The target is an XRE family transcriptional regulator from Bacteroidota, or possibly one domain of it. Its binding site was a mostly helical surface rich in leucine and phenylalanine, bordered by charged side chains and a C-terminal loop.

Target sequence: MNDNDQYIKEQLENFGKRLKKIRQEKGFTNYEQFAYEHNIGRAQYGRYEKGSDLRLSSLLKLLRVMEIDPVEFFSEGFTFKKGSKGD

Design began from a 67-residue, three-helix minibinder: DEEEEEEDRSFFQRLMELLNIAQDNPELFREFFEEFRALVENPSLSDEEIRRRFREILREYERRAES

Predicted complex (target, then binder):
Amino acid sequence: MNDNDQYIKEQLENFGKRLKKIRQEKGFTNYEQFAYEHNIGRAQYGRYEKGSDLRLSSLLKLLRVMEIDPVEFFSEGFTFKKGSKGD
Amino acid sequence: DEEEEEEDRSFFQRLMELLNIAQDNPELFREFFEEFRALVENPSLSDEEIRRRFREILREYERRAES
């Protein structure tokens, strides 16, 4: 309950940071302009960048808009709570 | 029914838990993302179809990750 809830909260925050980084690499310094250009609610997108939970359809749309391979997206910026030794 | 409560939680939670397990299984990681990529790259799917297929993929790979 508590460990898993904290882990997921951190990963949502990492997801939002990943979104922000990719948006900036695409040349959008203003997240509201980015959301407008891609028909995403401005307030909602802003909350995604801050680690708000999201629906599956929103995740898929974001990946399509960002034009990034899901493998590449999830291979950077995330931390894994449990794995082999290497913590 | 245990699936009932887990399905009412964020899909993101299930995704992160699967990825955490799959980090030690490169083939499982890649196979999951090939299925995931197919959903992302198919703009003709309705939201309902996308959600249904993603849940099926998650269940399949969660089961495989436990094996």

All structures and binding effects here were computed rather than measured, so they may be mistaken. Each candidate was built from, and compared with, the best design so far, called the parent.

The first candidate changed leucine 19 to phenylalanine and phenylalanine 33 to glutamine, and ranked lower. In helix 1, the new ring kept leucine's contacts with the target's Phe74 and Phe80. In helix 2, glutamine retained target Val71 but lost Pro70 and Phe74, plausibly leaving that hydrophobic patch less covered.

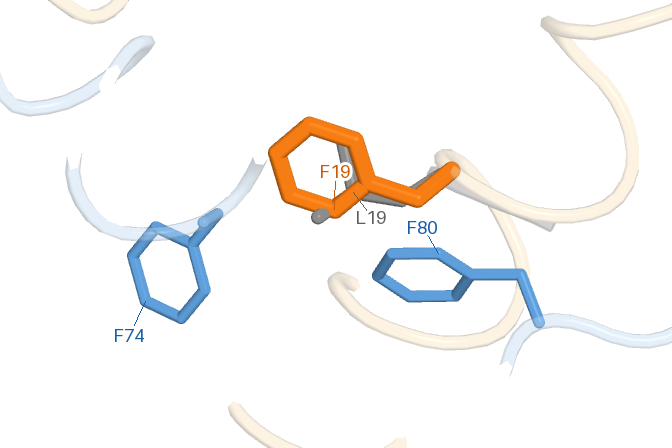
Leucine 19 to phenylalanine, with the old side chain in gray, the new in orange, and target Phe74 and Phe80 in blue. Here and below, any dashes link polar atoms that lie close in one sampled model; some don't hold up in repeat predictions, and the text doesn't count them.

Changing phenylalanine 12 to tyrosine made the modelled interface deteriorate sharply. The original helix 1 ring lay against target Gln11, Leu12 and Phe15, and the candidate could not be placed reliably. Tyrosine adds only a hydroxyl, so this pocket may lack the room or a polar partner for it.

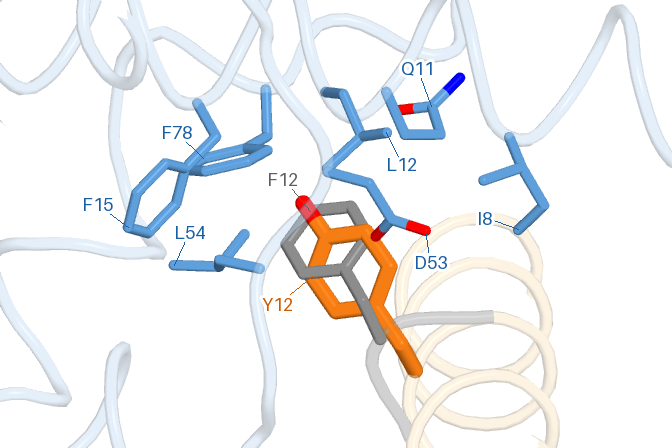
Phenylalanine 12 to tyrosine, near target Gln11, Leu12 and Phe15.

Methionine 16 to glutamate, with phenylalanine 54 to isoleucine, ranked far lower. Methionine had nestled among target Ile8, Gln11, Phe74 and Phe78, while the helix 3 phenylalanine touched target Leu56. Burying a charge could be costly, but no dependable binding geometry emerged, and either change might be responsible.

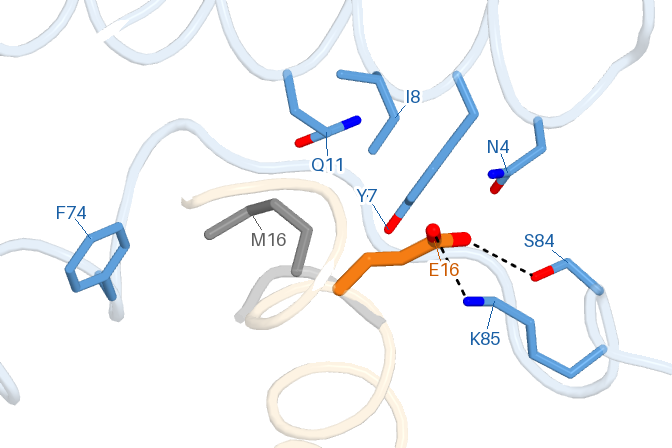
Methionine 16 to glutamate, near target Ile8, Gln11 and Phe74.

On its own, phenylalanine 33 to tyrosine was expected to reduce affinity. The ring kept target Pro70 but traded Val71 and Phe74 for Leu60. Binder Phe36 also lost packing, and binder Arg37 lost its salt bridge to target Asp69, suggesting that the hydroxyl unsettled helix 2.

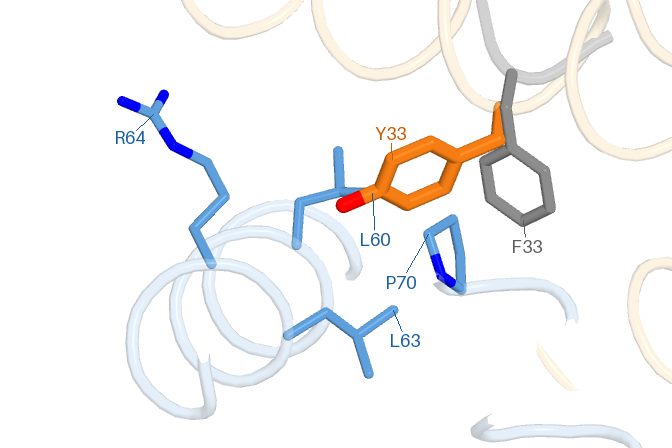
Phenylalanine 33 to tyrosine near target Leu60 and Pro70, with the old binder laid onto the new pose.

With glutamate 17 to asparagine and phenylalanine 29 to tryptophan, the modelled interface improved. Asparagine gave up a hydrogen bond to target Asn4, while tryptophan, in helix 2, settled against target Val71, which phenylalanine had only grazed. The larger ring may have helped, though neither change was tried alone. This candidate became the parent.

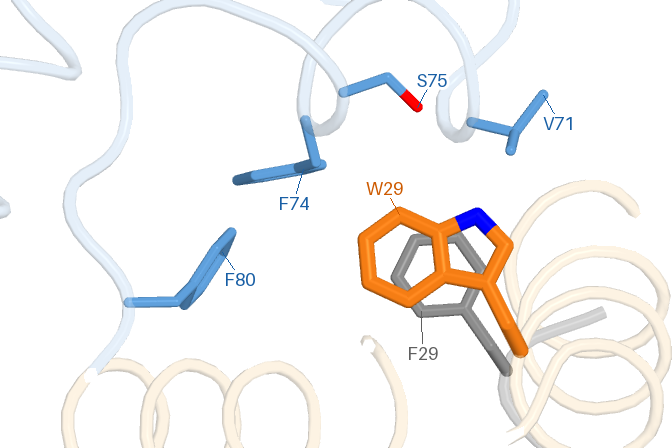
Phenylalanine 29 to tryptophan, near target Val71, Phe74, Ser75 and Phe80.

Phenylalanine 12 to leucine and valine 40 to isoleucine together ranked far lower. Leucine still reached target Leu12 but lost Gln11 and Phe15, whereas isoleucine, in helix 2, kept valine's contacts and added target Pro70. An underfilled pocket around binder position 12 seemed the likelier explanation.

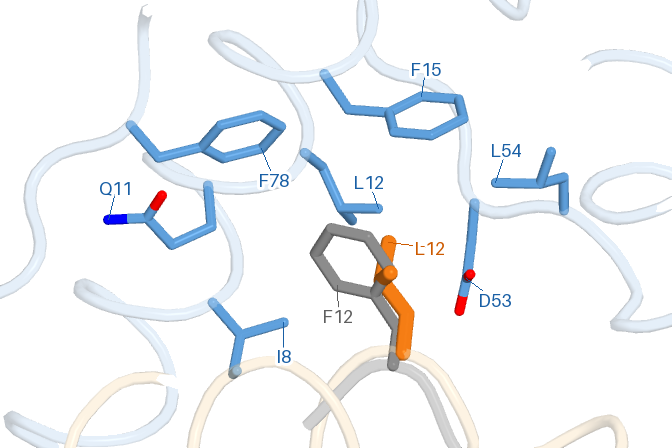
Phenylalanine 12 to leucine, near target Gln11, Leu12 and Phe15.

Pairing asparagine 20 to glutamine with proline 43 to aspartate left the ranking about level, and the parent stayed. Glutamine kept a hydrogen bond to the backbone of target Lys81 and exchanged packing on Phe80 and Lys81 for a hydrogen bond to target Tyr7. Position 43, in a binder loop, made no lasting contact either way.

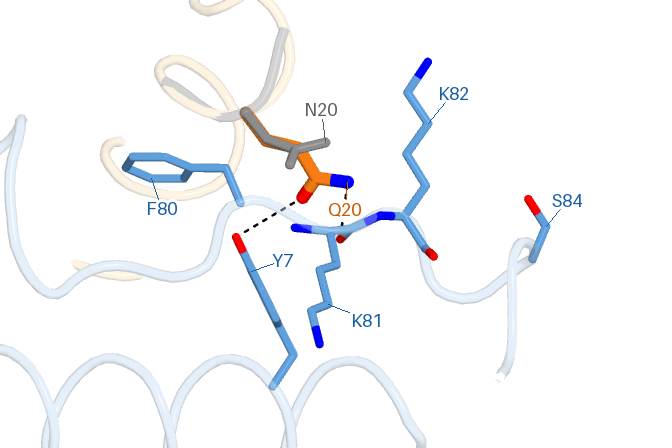
Asparagine 20 to glutamine, near target Tyr7, Phe80 and Lys81.

Leucine 19 to tyrosine, alongside alanine 65 to asparagine, was expected to reduce affinity greatly. Leucine had rested on target Phe74 and Phe80, while alanine, in helix 3, lay outside the interface. A bulky, polar-tipped ring may suit that aromatic patch poorly, but the complex was too uncertain to tell.

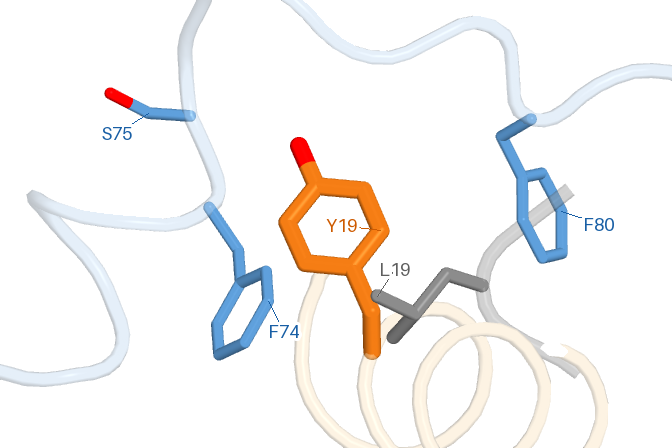
Leucine 19 to tyrosine, near target Phe74, Ser75 and Phe80.

Alanine 65 to aspartate made little difference to predicted affinity and was not kept. Although contacts shifted elsewhere, neither side chain engaged the target steadily, which probably explains why a charge was tolerated here.

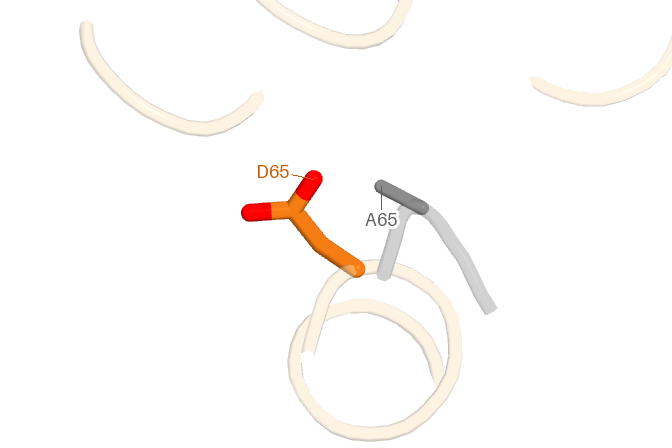
Alanine 65 to aspartate, with no target residue close enough to draw.

After phenylalanine 12 to valine and asparagine 20 to tryptophan, the modelled interface deteriorated badly. Valine touched target Ile8 and Leu12 but missed Gln11 and Phe15. Tryptophan spread along target Phe80, Lys81 and Lys82 without asparagine's hydrogen bond. The effects were inseparable, but again fitted a preference for phenylalanine at position 12.

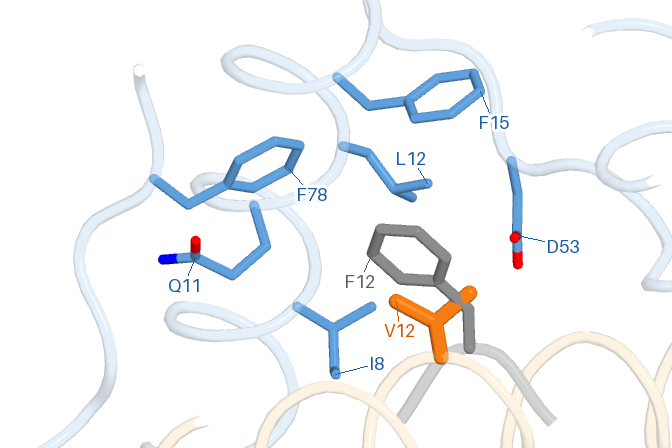
Phenylalanine 12 to valine, near target Ile8, Leu12 and Phe15.

Leucine 15 to phenylalanine plus valine 40 to isoleucine ranked about even with the parent, which was retained. The new helix 1 ring kept target Phe74 and added Leu59. Isoleucine moved to target Pro70, giving up Leu63, Arg64 and a backbone hydrogen bond. Gains and losses may have cancelled.

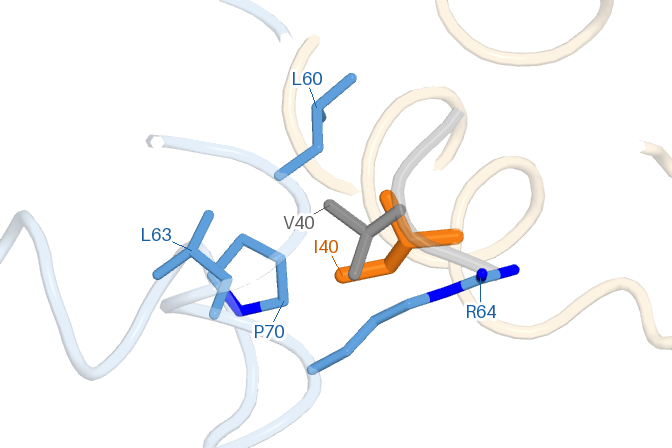
Valine 40 to isoleucine, near target Leu63, Arg64 and Pro70.

Proline 43 to glutamine and tyrosine 61 to phenylalanine left predicted affinity essentially unchanged, and neither was carried forward. Glutamine reached from the binder's loop to target Arg64, apparently to little benefit, while position 61 in helix 3 stayed out of the interface.

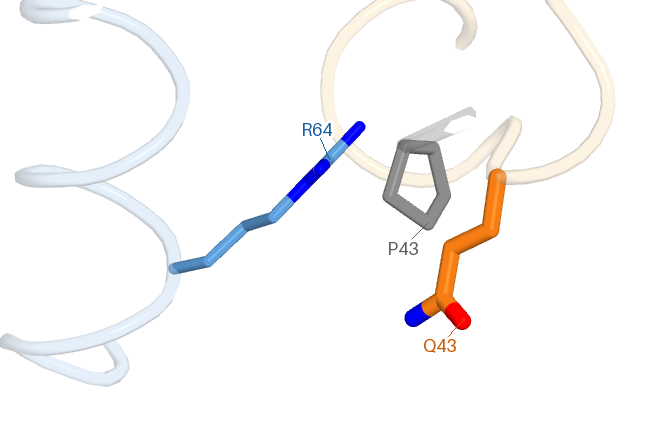
Proline 43 to glutamine, beside target Arg64.

The candidate combining leucine 19 to arginine with phenylalanine 33 to aspartate ranked far lower. Both original side chains had helped cover target Phe74 and its nonpolar neighbours, and no convincing arrangement was found without them. Charged groups presumably paid too much to shed water against this surface.

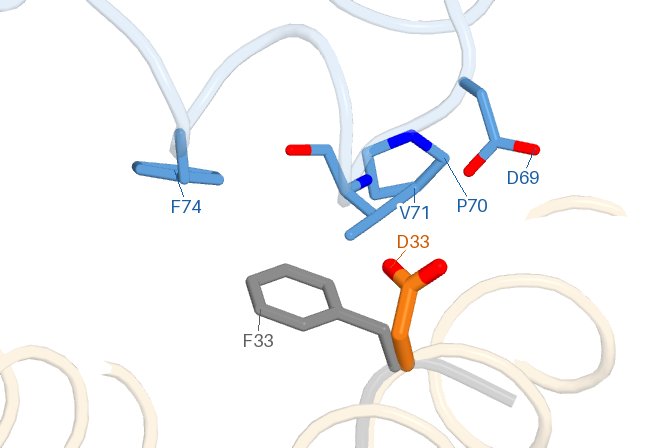
Phenylalanine 33 to aspartate near target Asp69, Pro70, Val71 and Phe74, with the candidate laid onto the parent's pose.

Isoleucine 50 to glutamine was expected to enhance affinity, and this candidate became the parent. Isoleucine, in helix 3, had leaned on target Leu56 and Leu60, whereas glutamine formed a hydrogen bond with target Arg64. A flexible, polar side chain may suit this boundary between hydrophobic and charged surface.

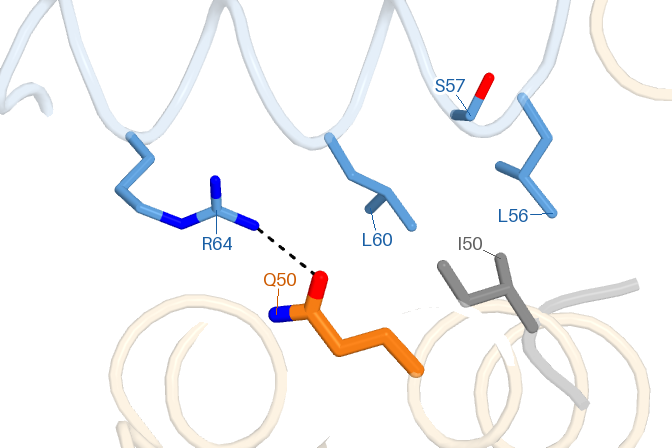
Isoleucine 50 to glutamine, near target Leu56, Leu60 and Arg64.

Changing arginine 51 to tryptophan barely moved the ranking, so arginine stayed. This helix 3 position kept its contact with target Leu56 but lost Ser57. The extra hydrophobic bulk apparently found little more to cover.

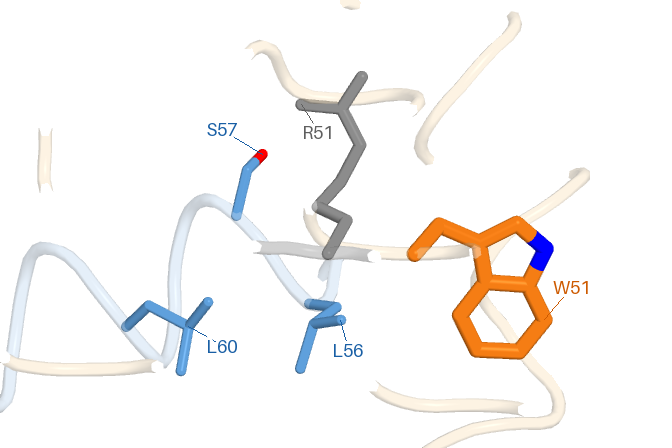
Arginine 51 to tryptophan, near target Leu56, Ser57 and Leu60.

Glutamine 13 to valine with phenylalanine 36 to proline was expected to reduce affinity steeply. Valine preserved the contact with target Ile8, but proline lost the ring's hold on target Leu63, Pro70 and Phe74. Lacking a backbone amide hydrogen, proline may also have disturbed helix 2.

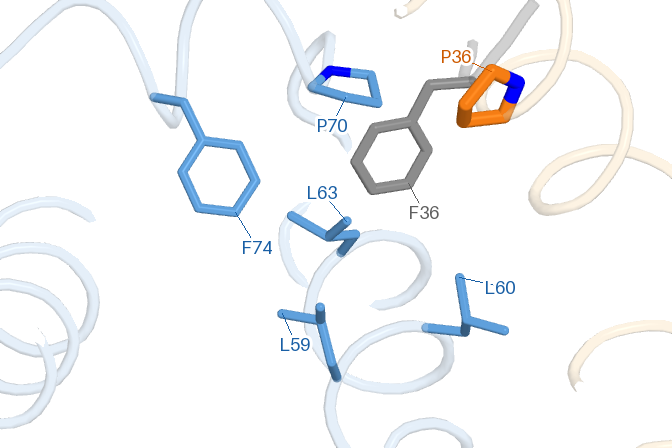
Phenylalanine 36 to proline, near target Leu63, Pro70 and Phe74.

Asparagine 20 to glycine and proline 43 to glutamine together ranked higher, and both were kept. Glycine lost the hydrogen bond to target Lys81 and only brushed that loop, while glutamine made no stable contact. Elsewhere, binder Phe12 gained target Leu54, and binder Met16 shifted from target Phe78 to Phe80. These contacts did not clearly explain the gain.

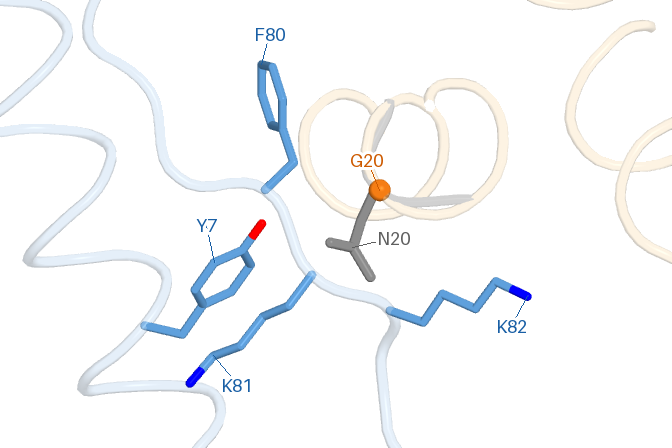
Asparagine 20 to glycine, near target Phe80, Lys81 and Lys82.

With arginine 37 to lysine and glutamate 48 to alanine, the modelled interface was about as good as before, and the parent stood. Lysine preserved the positive charge, the salt bridge to target Asp69 and the packing against Pro70. Position 48, in helix 3, had no steady partner on the target.

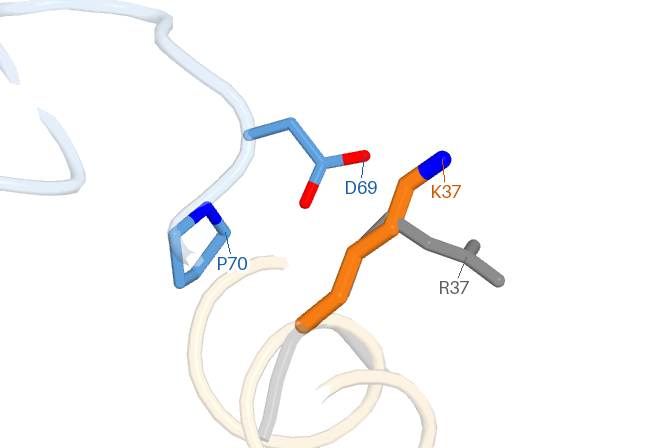
Arginine 37 to lysine, near target Asp69 and Pro70.

The best design overall carried glutamate 17 to asparagine, asparagine 20 to glycine, phenylalanine 29 to tryptophan, proline 43 to glutamine and isoleucine 50 to glutamine. It ranked far higher than the start, and its interface was predicted with confidence.

Final sequence: DEEEEEEDRSFFQRLMNLLGIAQDNPELWREFFEEFRALVENQSLSDEEQRRRFREILREYERRAES

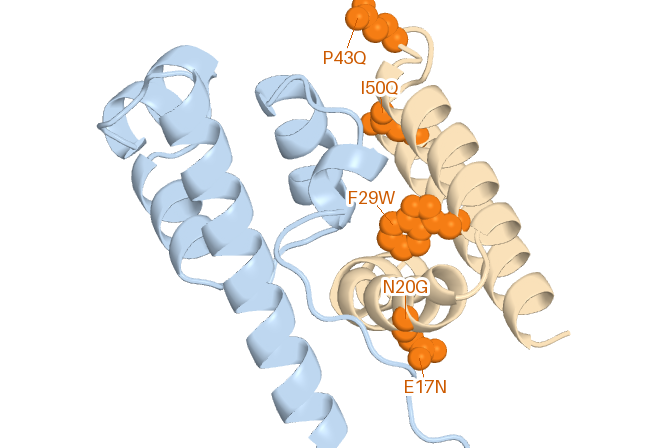
The final complex, with the target in pale blue, the binder in pale orange and side chains that differ from the start as orange spheres.

Against this target, the predictions favored a hydrophobic face built mainly from binder helices 1 and 2. Phenylalanine suited position 12, against target Leu12 and Phe15, and position 33, against target Pro70, Val71 and Phe74; even tyrosine ranked lower at both. Binder Met16, Leu19 and Phe36 also surrounded target Phe74 and appeared worth keeping, although they were changed only in pairs with other positions. Binder Phe11 and Phe54 covered target Leu56.

Around that core, the predictions favored glutamine at binder position 50, though in the final model it rested on target Leu60 without the hydrogen bond to Arg64. Arginine or lysine at 37 complemented target Asp69. Binder Trp29 with Asn17, and Gly20 with Gln43, were favored as pairs, while positions 48, 51, 61 and 65 tolerated change. The lower-ranked candidates argued against putting charges, hydroxyl-bearing rings, smaller side chains or proline into the hydrophobic core.